Predicted Binding at an Aromatic Edge of Signal Peptidase I

The most distinctive residue at this site is a tryptophan near the target's C-terminal end, sitting beside a phenylalanine and an arginine. The target is signal peptidase I from a Chloroflexota bacterium, possibly one domain of it. Enzymes of this family cut signal peptides from exported proteins.

Target sequence: MLRRLRALLPFDRFIVEGESMTPSVSPGERVFVNRAAYWFGPPKAGDLVVLRDPRKPERLLIKRIDEAHGNSFEVAGDNVDASTDSRTFGPVPADLILGKVWFRY
Starting binder, 76 residues: DEEEEVRRFLGPGDENGIAGLKIIIEEVKKDPEKYEYVIQNKKKMSKEDKFHLAFVLSKYFPDDEFVKEVIKKLLQ

That tryptophan is Trp102, with Phe103 and Arg104 after it. The starting binder lays three helices near this edge, while a short strand and its flanking loops line up with the target's residues 13 to 18 and 60 to 62. Structures and outcomes here are all computed; nothing was measured, so "binding" always means a prediction.

Each trial modifies the parent sequence, the best design so far. A replacement is carried forward only if its trial is predicted to do better. Try each question before reading on.

Trial 1 alters helix 1 of the starting binder. Will I24W let the binder engage the target more strongly?
Prediction: No, far less strongly. The parent sequence stays as it was. The binder's Ile24 rests against the target's Arg13, Phe32, Phe103 and Tyr105. With tryptophan there, the model gives no trustworthy placement, so the new contacts are unknown. Tryptophan is much larger than isoleucine, and one inference is that this pocket lacks room for it.

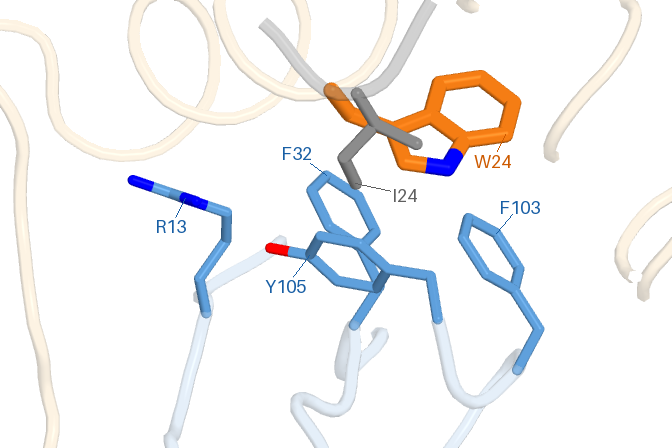
Close-up of I24W, with the old side chain gray, the new one orange and the target's Arg13, Phe32, Phe103 and Tyr105 blue. Only one of the repeated predictions is pictured each time, with dashes for its possible hydrogen bonds; the text counts only contacts that most of the models share.

Trial 2 pairs a loop replacement with one on helix 3. Are F9S and L53I together predicted to impair binding of this binder to the target?
Prediction: Yes, binding is impaired, and neither replacement is kept. The binder's Phe9 lies against the target's Arg13, Phe14 and Arg30, and its backbone pairs with that of Arg13. Leu53 covers Trp102 and Phe103. The modelled pose is too uncertain to show what replaces these contacts. Serine is small and polar, so lost greasy surface at position 9 may contribute, but the trial cannot separate the two changes.

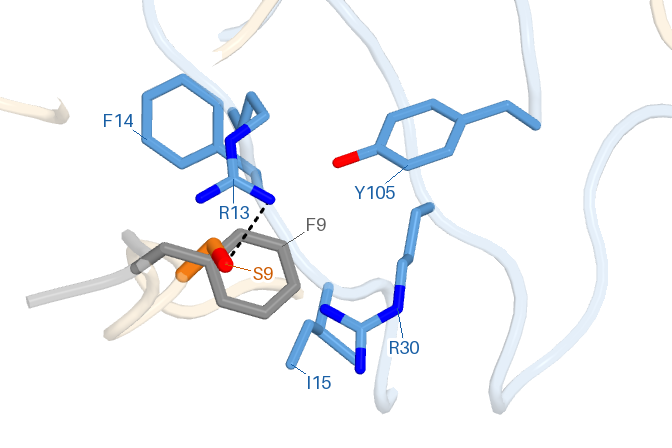
Close-up of F9S, with the target's Arg13, Phe14, Ile15, Arg30 and Tyr105.

Trial 3 returns to helix 1. True or false: I24L would boost the binder's predicted affinity for the target.
Prediction: False; affinity goes down, by a large margin. The parent sequence is unchanged. Leucine is as greasy as isoleucine and the same size, but it branches at a different point. Ile24's neighbors are Arg13, Phe32, Phe103 and Tyr105 on the target, and again no reliable pose shows how the newcomer meets them. The inference is that side-chain shape matters here, as well as bulk.

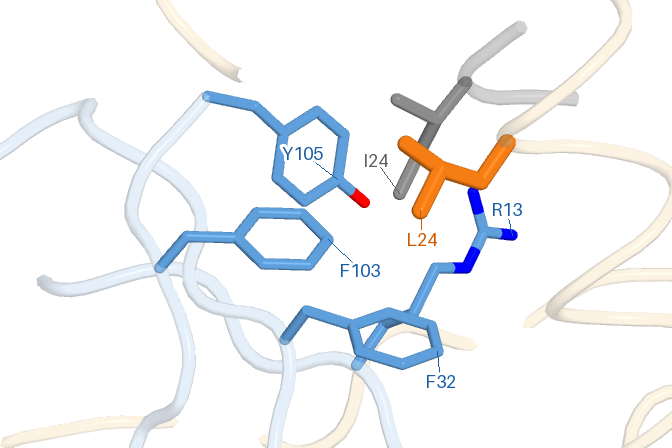
Close-up of I24L, with the target's Arg13, Phe32, Phe103 and Tyr105.

Trial 4 moves to the binder's strand. Would you expect R7A to loosen this binder's hold on the target?
Prediction: Yes, it loosens greatly, and the arginine stays. The binder's Arg7 pairs backbone to backbone with the target's Ile15, lies against that residue, and forms a salt bridge with Glu17. Alanine has no charge to offer Glu17, which may explain the drop. The variant's own pose is not dependable, so the fate of the backbone pairing is unclear.

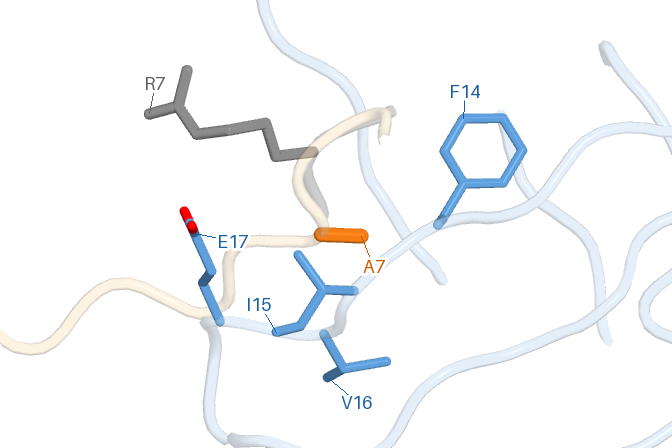
Close-up of R7A, the variant laid onto the earlier design's pose, with the target's Phe14, Ile15, Val16 and Glu17.

Trial 5 changes the same strand position and one on helix 2. Will R7K and V38F together let the binder engage the target more strongly?
Prediction: No, about as strongly. Neither is carried forward. Lys7 keeps both the backbone pairing with Ile15 and the salt bridge with the target's Glu17, as its positive charge would allow. Phe38 leaves Tyr105, which Val38 had touched, and meets the target's Phe40 instead. The whole pose shifts: Phe9 gains Tyr105, while Leu21 loses Phe32 and Ile24 loses Arg13. Gains and losses may offset each other.

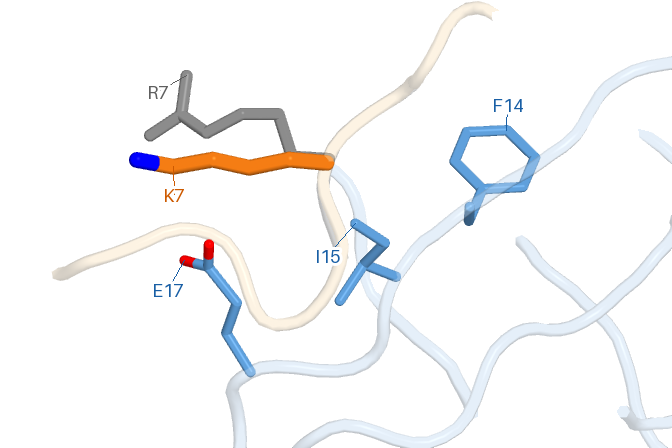
Close-up of R7K, with the target's Phe14, Ile15 and Glu17.

Trial 6 reverses a charge on helix 2. Is K44E predicted to impair binding of this binder to the target?
Prediction: No, it improves binding. K44E joins the parent sequence. The binder's Lys44 sits close to the target's Arg104, positive near positive. Glu44 forms a salt bridge with that arginine. Replacing a likely repulsion with an attraction is a reasonable inference for the gain, and with only one replacement made, the credit belongs to it.

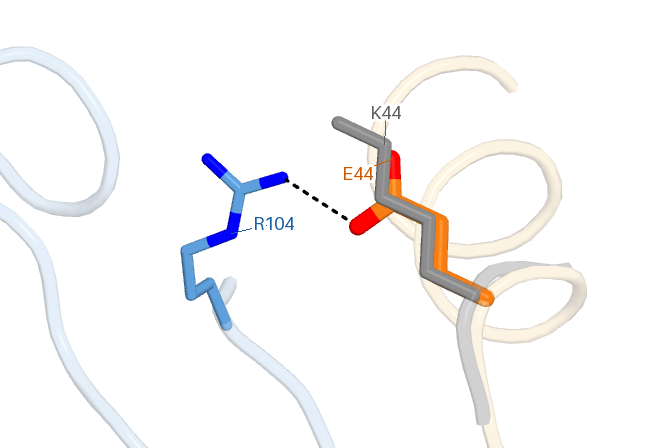
Close-up of K44E, with the target's Arg104.

Trial 7 tests a loop residue with many contacts. True or false: E5P would boost the binder's predicted affinity for the target.
Prediction: False; affinity stays level, and Glu5 remains. Its backbone pairs with the target's Glu17, Gly18 and Leu60, and its side chain reaches Ser20, the backbone of Ile62 and, through a salt bridge, Lys63. Proline retains only the pairing with Glu17. Elsewhere, Asp1 gains a salt bridge with Arg55 and Val6 touches Leu61, but Glu2 and Asp14 lose salt bridges with Arg59 and Arg13. The contacts do not fully explain why so large a local loss costs so little.

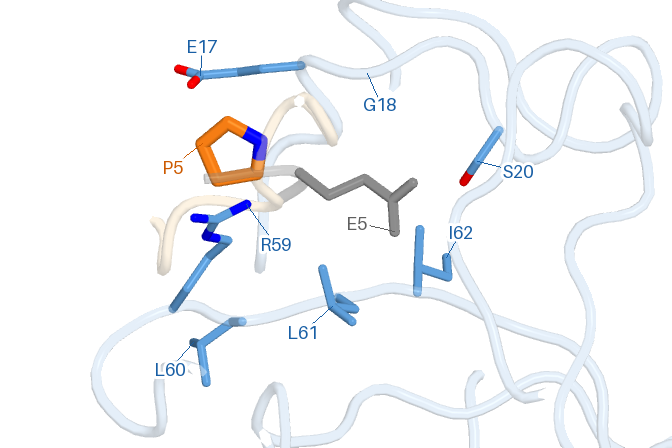
Close-up of E5P, with the target's Glu17, Gly18, Ser20, Arg59, Leu60, Leu61 and Ile62.

Trial 8 combines a loop replacement with one on helix 2. Would you expect E3Y and Y37K to loosen this binder's hold on the target?
Prediction: No, they tighten it. Both enter the parent sequence. Tyr37 hydrogen-bonds to the target's Glu29 and Arg104; Lys37 instead makes a salt bridge with Glu29 and bonds to the backbone of Tyr105. Position 3 gives up a backbone hydrogen bond to Arg59 and keeps only slight contact with it. Glu44's salt bridge with Arg104 also disappears from this model. Lysine's charge suits Glu29, a plausible source of the gain, though the two replacements were never tested apart.

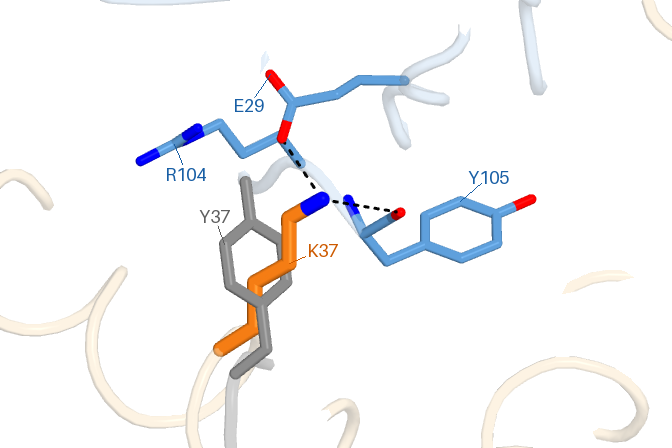
Close-up of Y37K, with the target's Glu29, Arg104 and Tyr105.

Trial 9 alters the strand and the loop before helix 1. Will R8P and G17F together let the binder engage the target more strongly?
Prediction: No, far less strongly. Both are dropped. Arg8 has a salt bridge with the target's Asp12, which proline cannot form. Gly17 pairs backbone to backbone with Phe11; Phe17 loses that pairing and spreads over the target's Leu2, Leu5, Arg6, Leu9 and Phe11. The pose shifts, and Ile18, Leu21 and Ile24 each lose a contact. The inference is that new greasy contact does not repay the disruption, whichever replacement causes it.

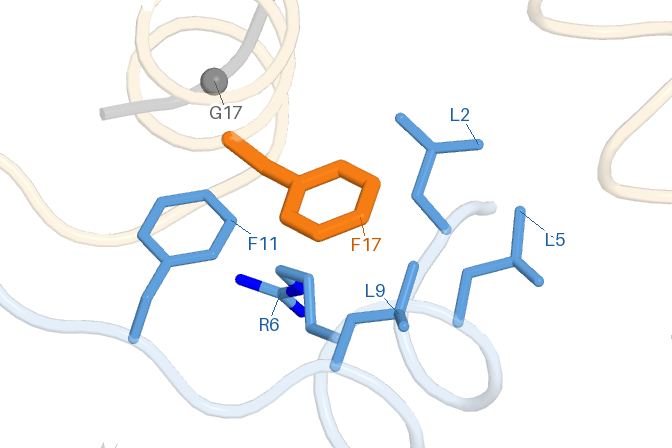
Close-up of G17F, the old binder laid onto the new pose, with the target's Leu2, Leu5, Arg6, Leu9 and Phe11.

Trial 10 pairs a familiar replacement on helix 1 with one on helix 3. Are I24L and H52Q together predicted to impair binding of this binder to the target?
Prediction: Yes, binding is severely impaired, and the parent sequence stands. Here the pose is clearer. Leu24 touches the same four target residues as Ile24, and Gln52 still lies against Trp102, as His52 does. Lys37 loses its bond to the backbone of Tyr105. The contact list alone does not explain so large a drop, but I24L was also far worse by itself, so it is the likelier cause.

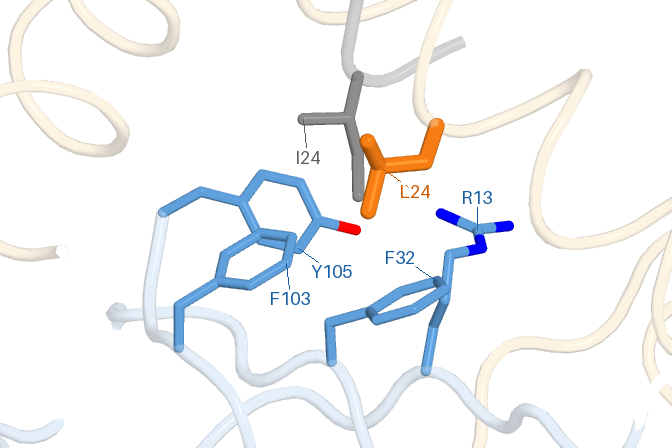
Close-up of I24L, with the target's Arg13, Phe32, Phe103 and Tyr105.

Trial 11 changes two loop positions. True or false: Y3L and N16G together would boost the binder's predicted affinity for the target.
Prediction: False; affinity goes down. Neither is adopted. Leu3 grazes the target's Arg59 much as Tyr3 does. Asn16 rests on Asp12, and its side chain hydrogen-bonds to the backbone of Arg13. Glycine has no side chain to make that bond, which may account for some of the loss, though Y3L cannot be ruled out.

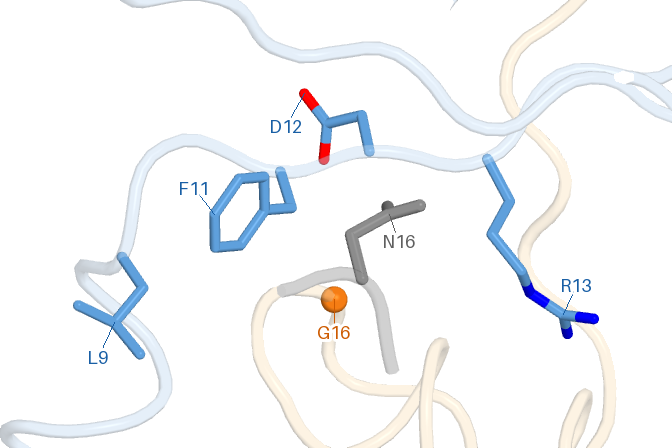
Close-up of N16G, with the target's Leu9, Phe11, Asp12 and Arg13.

Trial 12 changes helices 1 and 3. Would you expect I18P and L53R to loosen this binder's hold on the target?
Prediction: Yes, it loosens greatly, and both are discarded. Ile18 touches the target's Phe11, and Leu53 covers Trp102 and Phe103. No dependable pose shows the replacements' contacts. Arginine brings a charge to a spot where leucine offers greasy surface, a possible problem, but I18P may do as much harm.

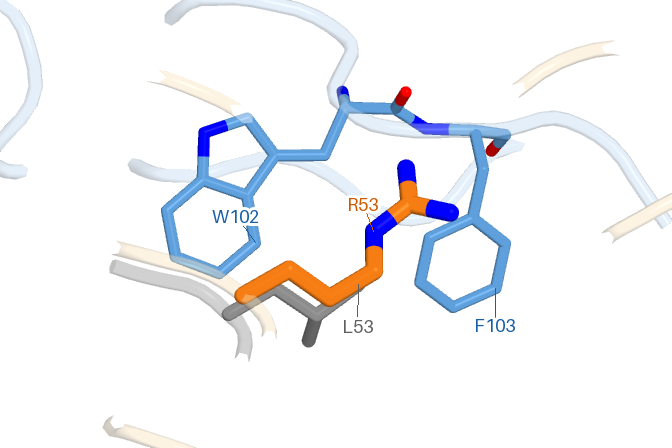
Close-up of L53R, the variant laid onto the earlier design's pose, with the target's Trp102 and Phe103.

Trial 13 revisits the strand and its neighboring loop. Will R7S and F9Y together let the binder engage the target more strongly?
Prediction: No, far less strongly. The parent sequence keeps Arg7 and Phe9. Ser7 still pairs with the backbone of Ile15, but has only a hydrogen bond to the target's Glu17 where arginine has a salt bridge. Tyr9 keeps all of Phe9's listed contacts. Losing the positive charge at position 7 is a reasonable suspect, though tyrosine's added hydroxyl could also matter.

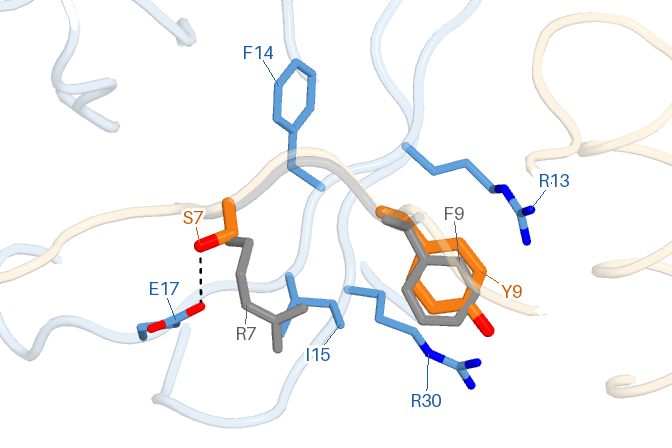
Close-up of F9Y and R7S, with the target's Arg13, Phe14, Ile15, Glu17 and Arg30.

Trial 14 trims a side chain on helix 3. Is V56A predicted to impair binding of this binder to the target?
Prediction: Yes, binding is severely impaired, and valine stays. Both Val56 and Ala56 touch the target's Phe11, but alanine is smaller and has less greasy surface to offer that ring. This may explain part of the drop. Lys37, on another helix, also loses its bond to the backbone of Tyr105.

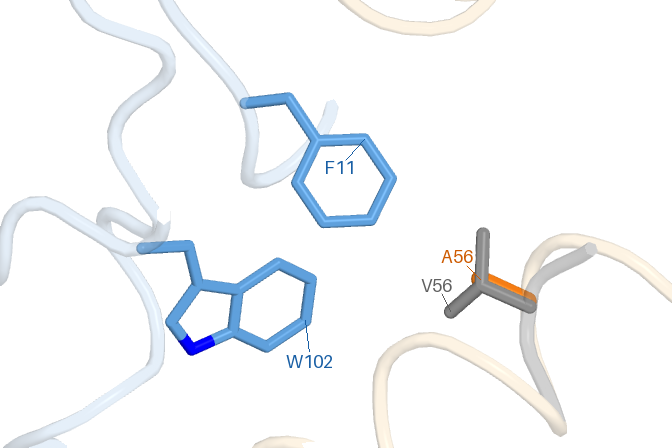
Close-up of V56A, with the target's Phe11 and Trp102.

Trial 15 tests one helix 3 replacement by itself. True or false: H52Q would boost the binder's predicted affinity for the target.
Prediction: False; affinity stays level, and histidine is retained. Either side chain lies against the target's Trp102, and no other contact changes. Both are polar and of moderate size, which may be why the swap is tolerated. The result also strengthens the case that I24L caused the damage when the two were combined.

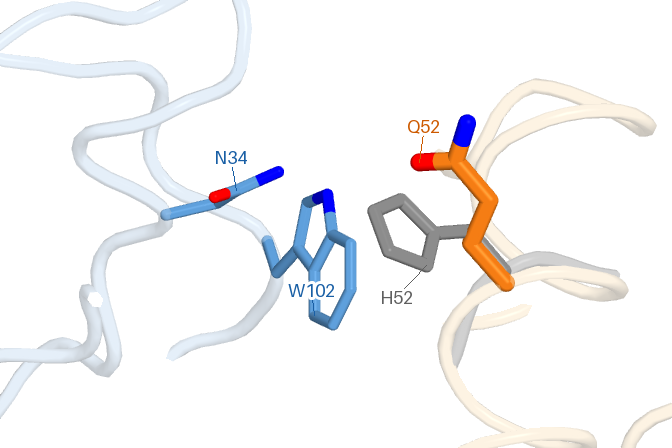
Close-up of H52Q, with the target's Asn34 and Trp102.

Trial 16 enlarges the side chain at position 56. Would you expect V56I to loosen this binder's hold on the target?
Prediction: Yes, it loosens, though less than with alanine. Valine stays again. Ile56 still touches the target's Phe11, and Lys37 again loses its bond to Tyr105's backbone. With a smaller and a larger side chain both predicted to be worse, the inference is that valine's size suits this spot.

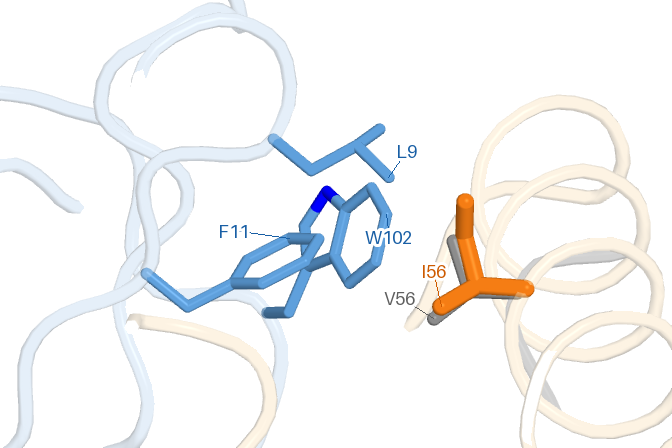
Close-up of V56I, with the target's Leu9, Phe11 and Trp102.

Trial 17 lengthens two side chains, one in a loop and one on helix 2. Will D14E and N41Q together let the binder engage the target more strongly?
Prediction: Yes, more strongly. Both join the parent sequence. Gln41 touches the target's Phe103 and Arg104, and hydrogen-bonds to Arg104's side chain as well as its backbone; Asn41 reached only the backbone. Glu44 regains its salt bridge with Arg104. Meanwhile Glu14 loses Asp14's salt bridge with Arg13, and Lys37 loses its bond to Tyr105's backbone. Glutamine's extra length may help, but D14E was not tested separately.

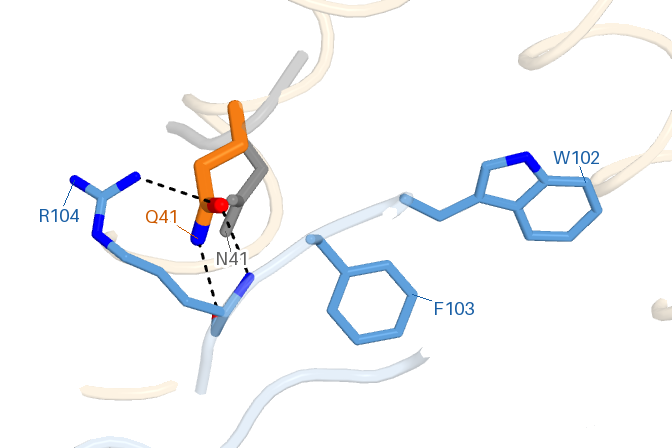
Close-up of N41Q, with the target's Trp102, Phe103 and Arg104.

The overall best is therefore the starting binder with E3Y, D14E, Y37K, N41Q and K44E. It is predicted to be far better than the start, with a confidently modelled interface.

Best design: DEYEEVRRFLGPGEENGIAGLKIIIEEVKKDPEKYEKVIQQKKEMSKEDKFHLAFVLSKYFPDDEFVKEVIKKLLQ

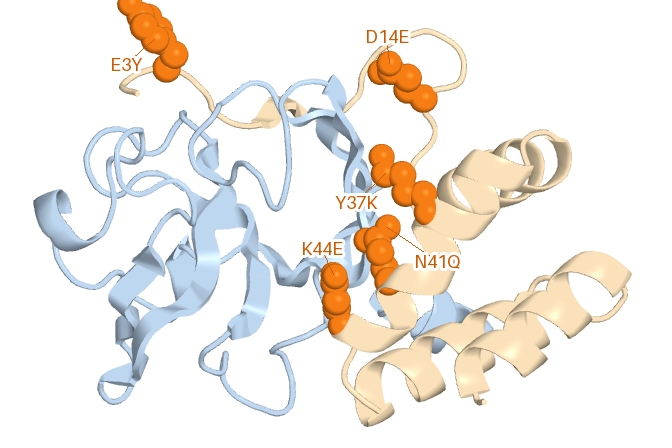
The whole final complex, with the target pale blue, the binder pale orange and the side chains that differ from the start shown as orange spheres.

What does this target want from a binder? Against its greasy, aromatic surface, the predictions favor side chains of exact shape. Isoleucine at position 24 suits the pocket formed by Arg13, Phe32, Phe103 and Tyr105; tryptophan and leucine are both far worse. Valine at position 56 suits Phe11 better than alanine or isoleucine. Leucine at position 53, over Trp102 and Phe103, and phenylalanine at position 9 look worth keeping, though their replacements were tried only in combinations. Position 52, also on Trp102, accepts histidine or glutamine.

Around the rim, the predictions favor opposite charges. Position 7 wants a positive side chain for Glu17: arginine is best supported, and lysine held level alongside V38F. Position 44 wants a negative one for Arg104, the clearest gain from a single replacement. Lysine at position 37, facing Glu29, and glutamine at position 41, reaching Arg104, also look favorable, but each arrived with a partner. Position 5 seems more forgiving than its many contacts suggest.

Avoid placing positive charge beside Arg104, removing the charge at position 7, or resizing the side chains at 24 and 56. Be wary of disturbing the strand and loop at positions 8, 16 and 17, where the paired replacements did worse. Above all, do not simply count contacts: some variants kept or gained them and were still predicted to bind less well.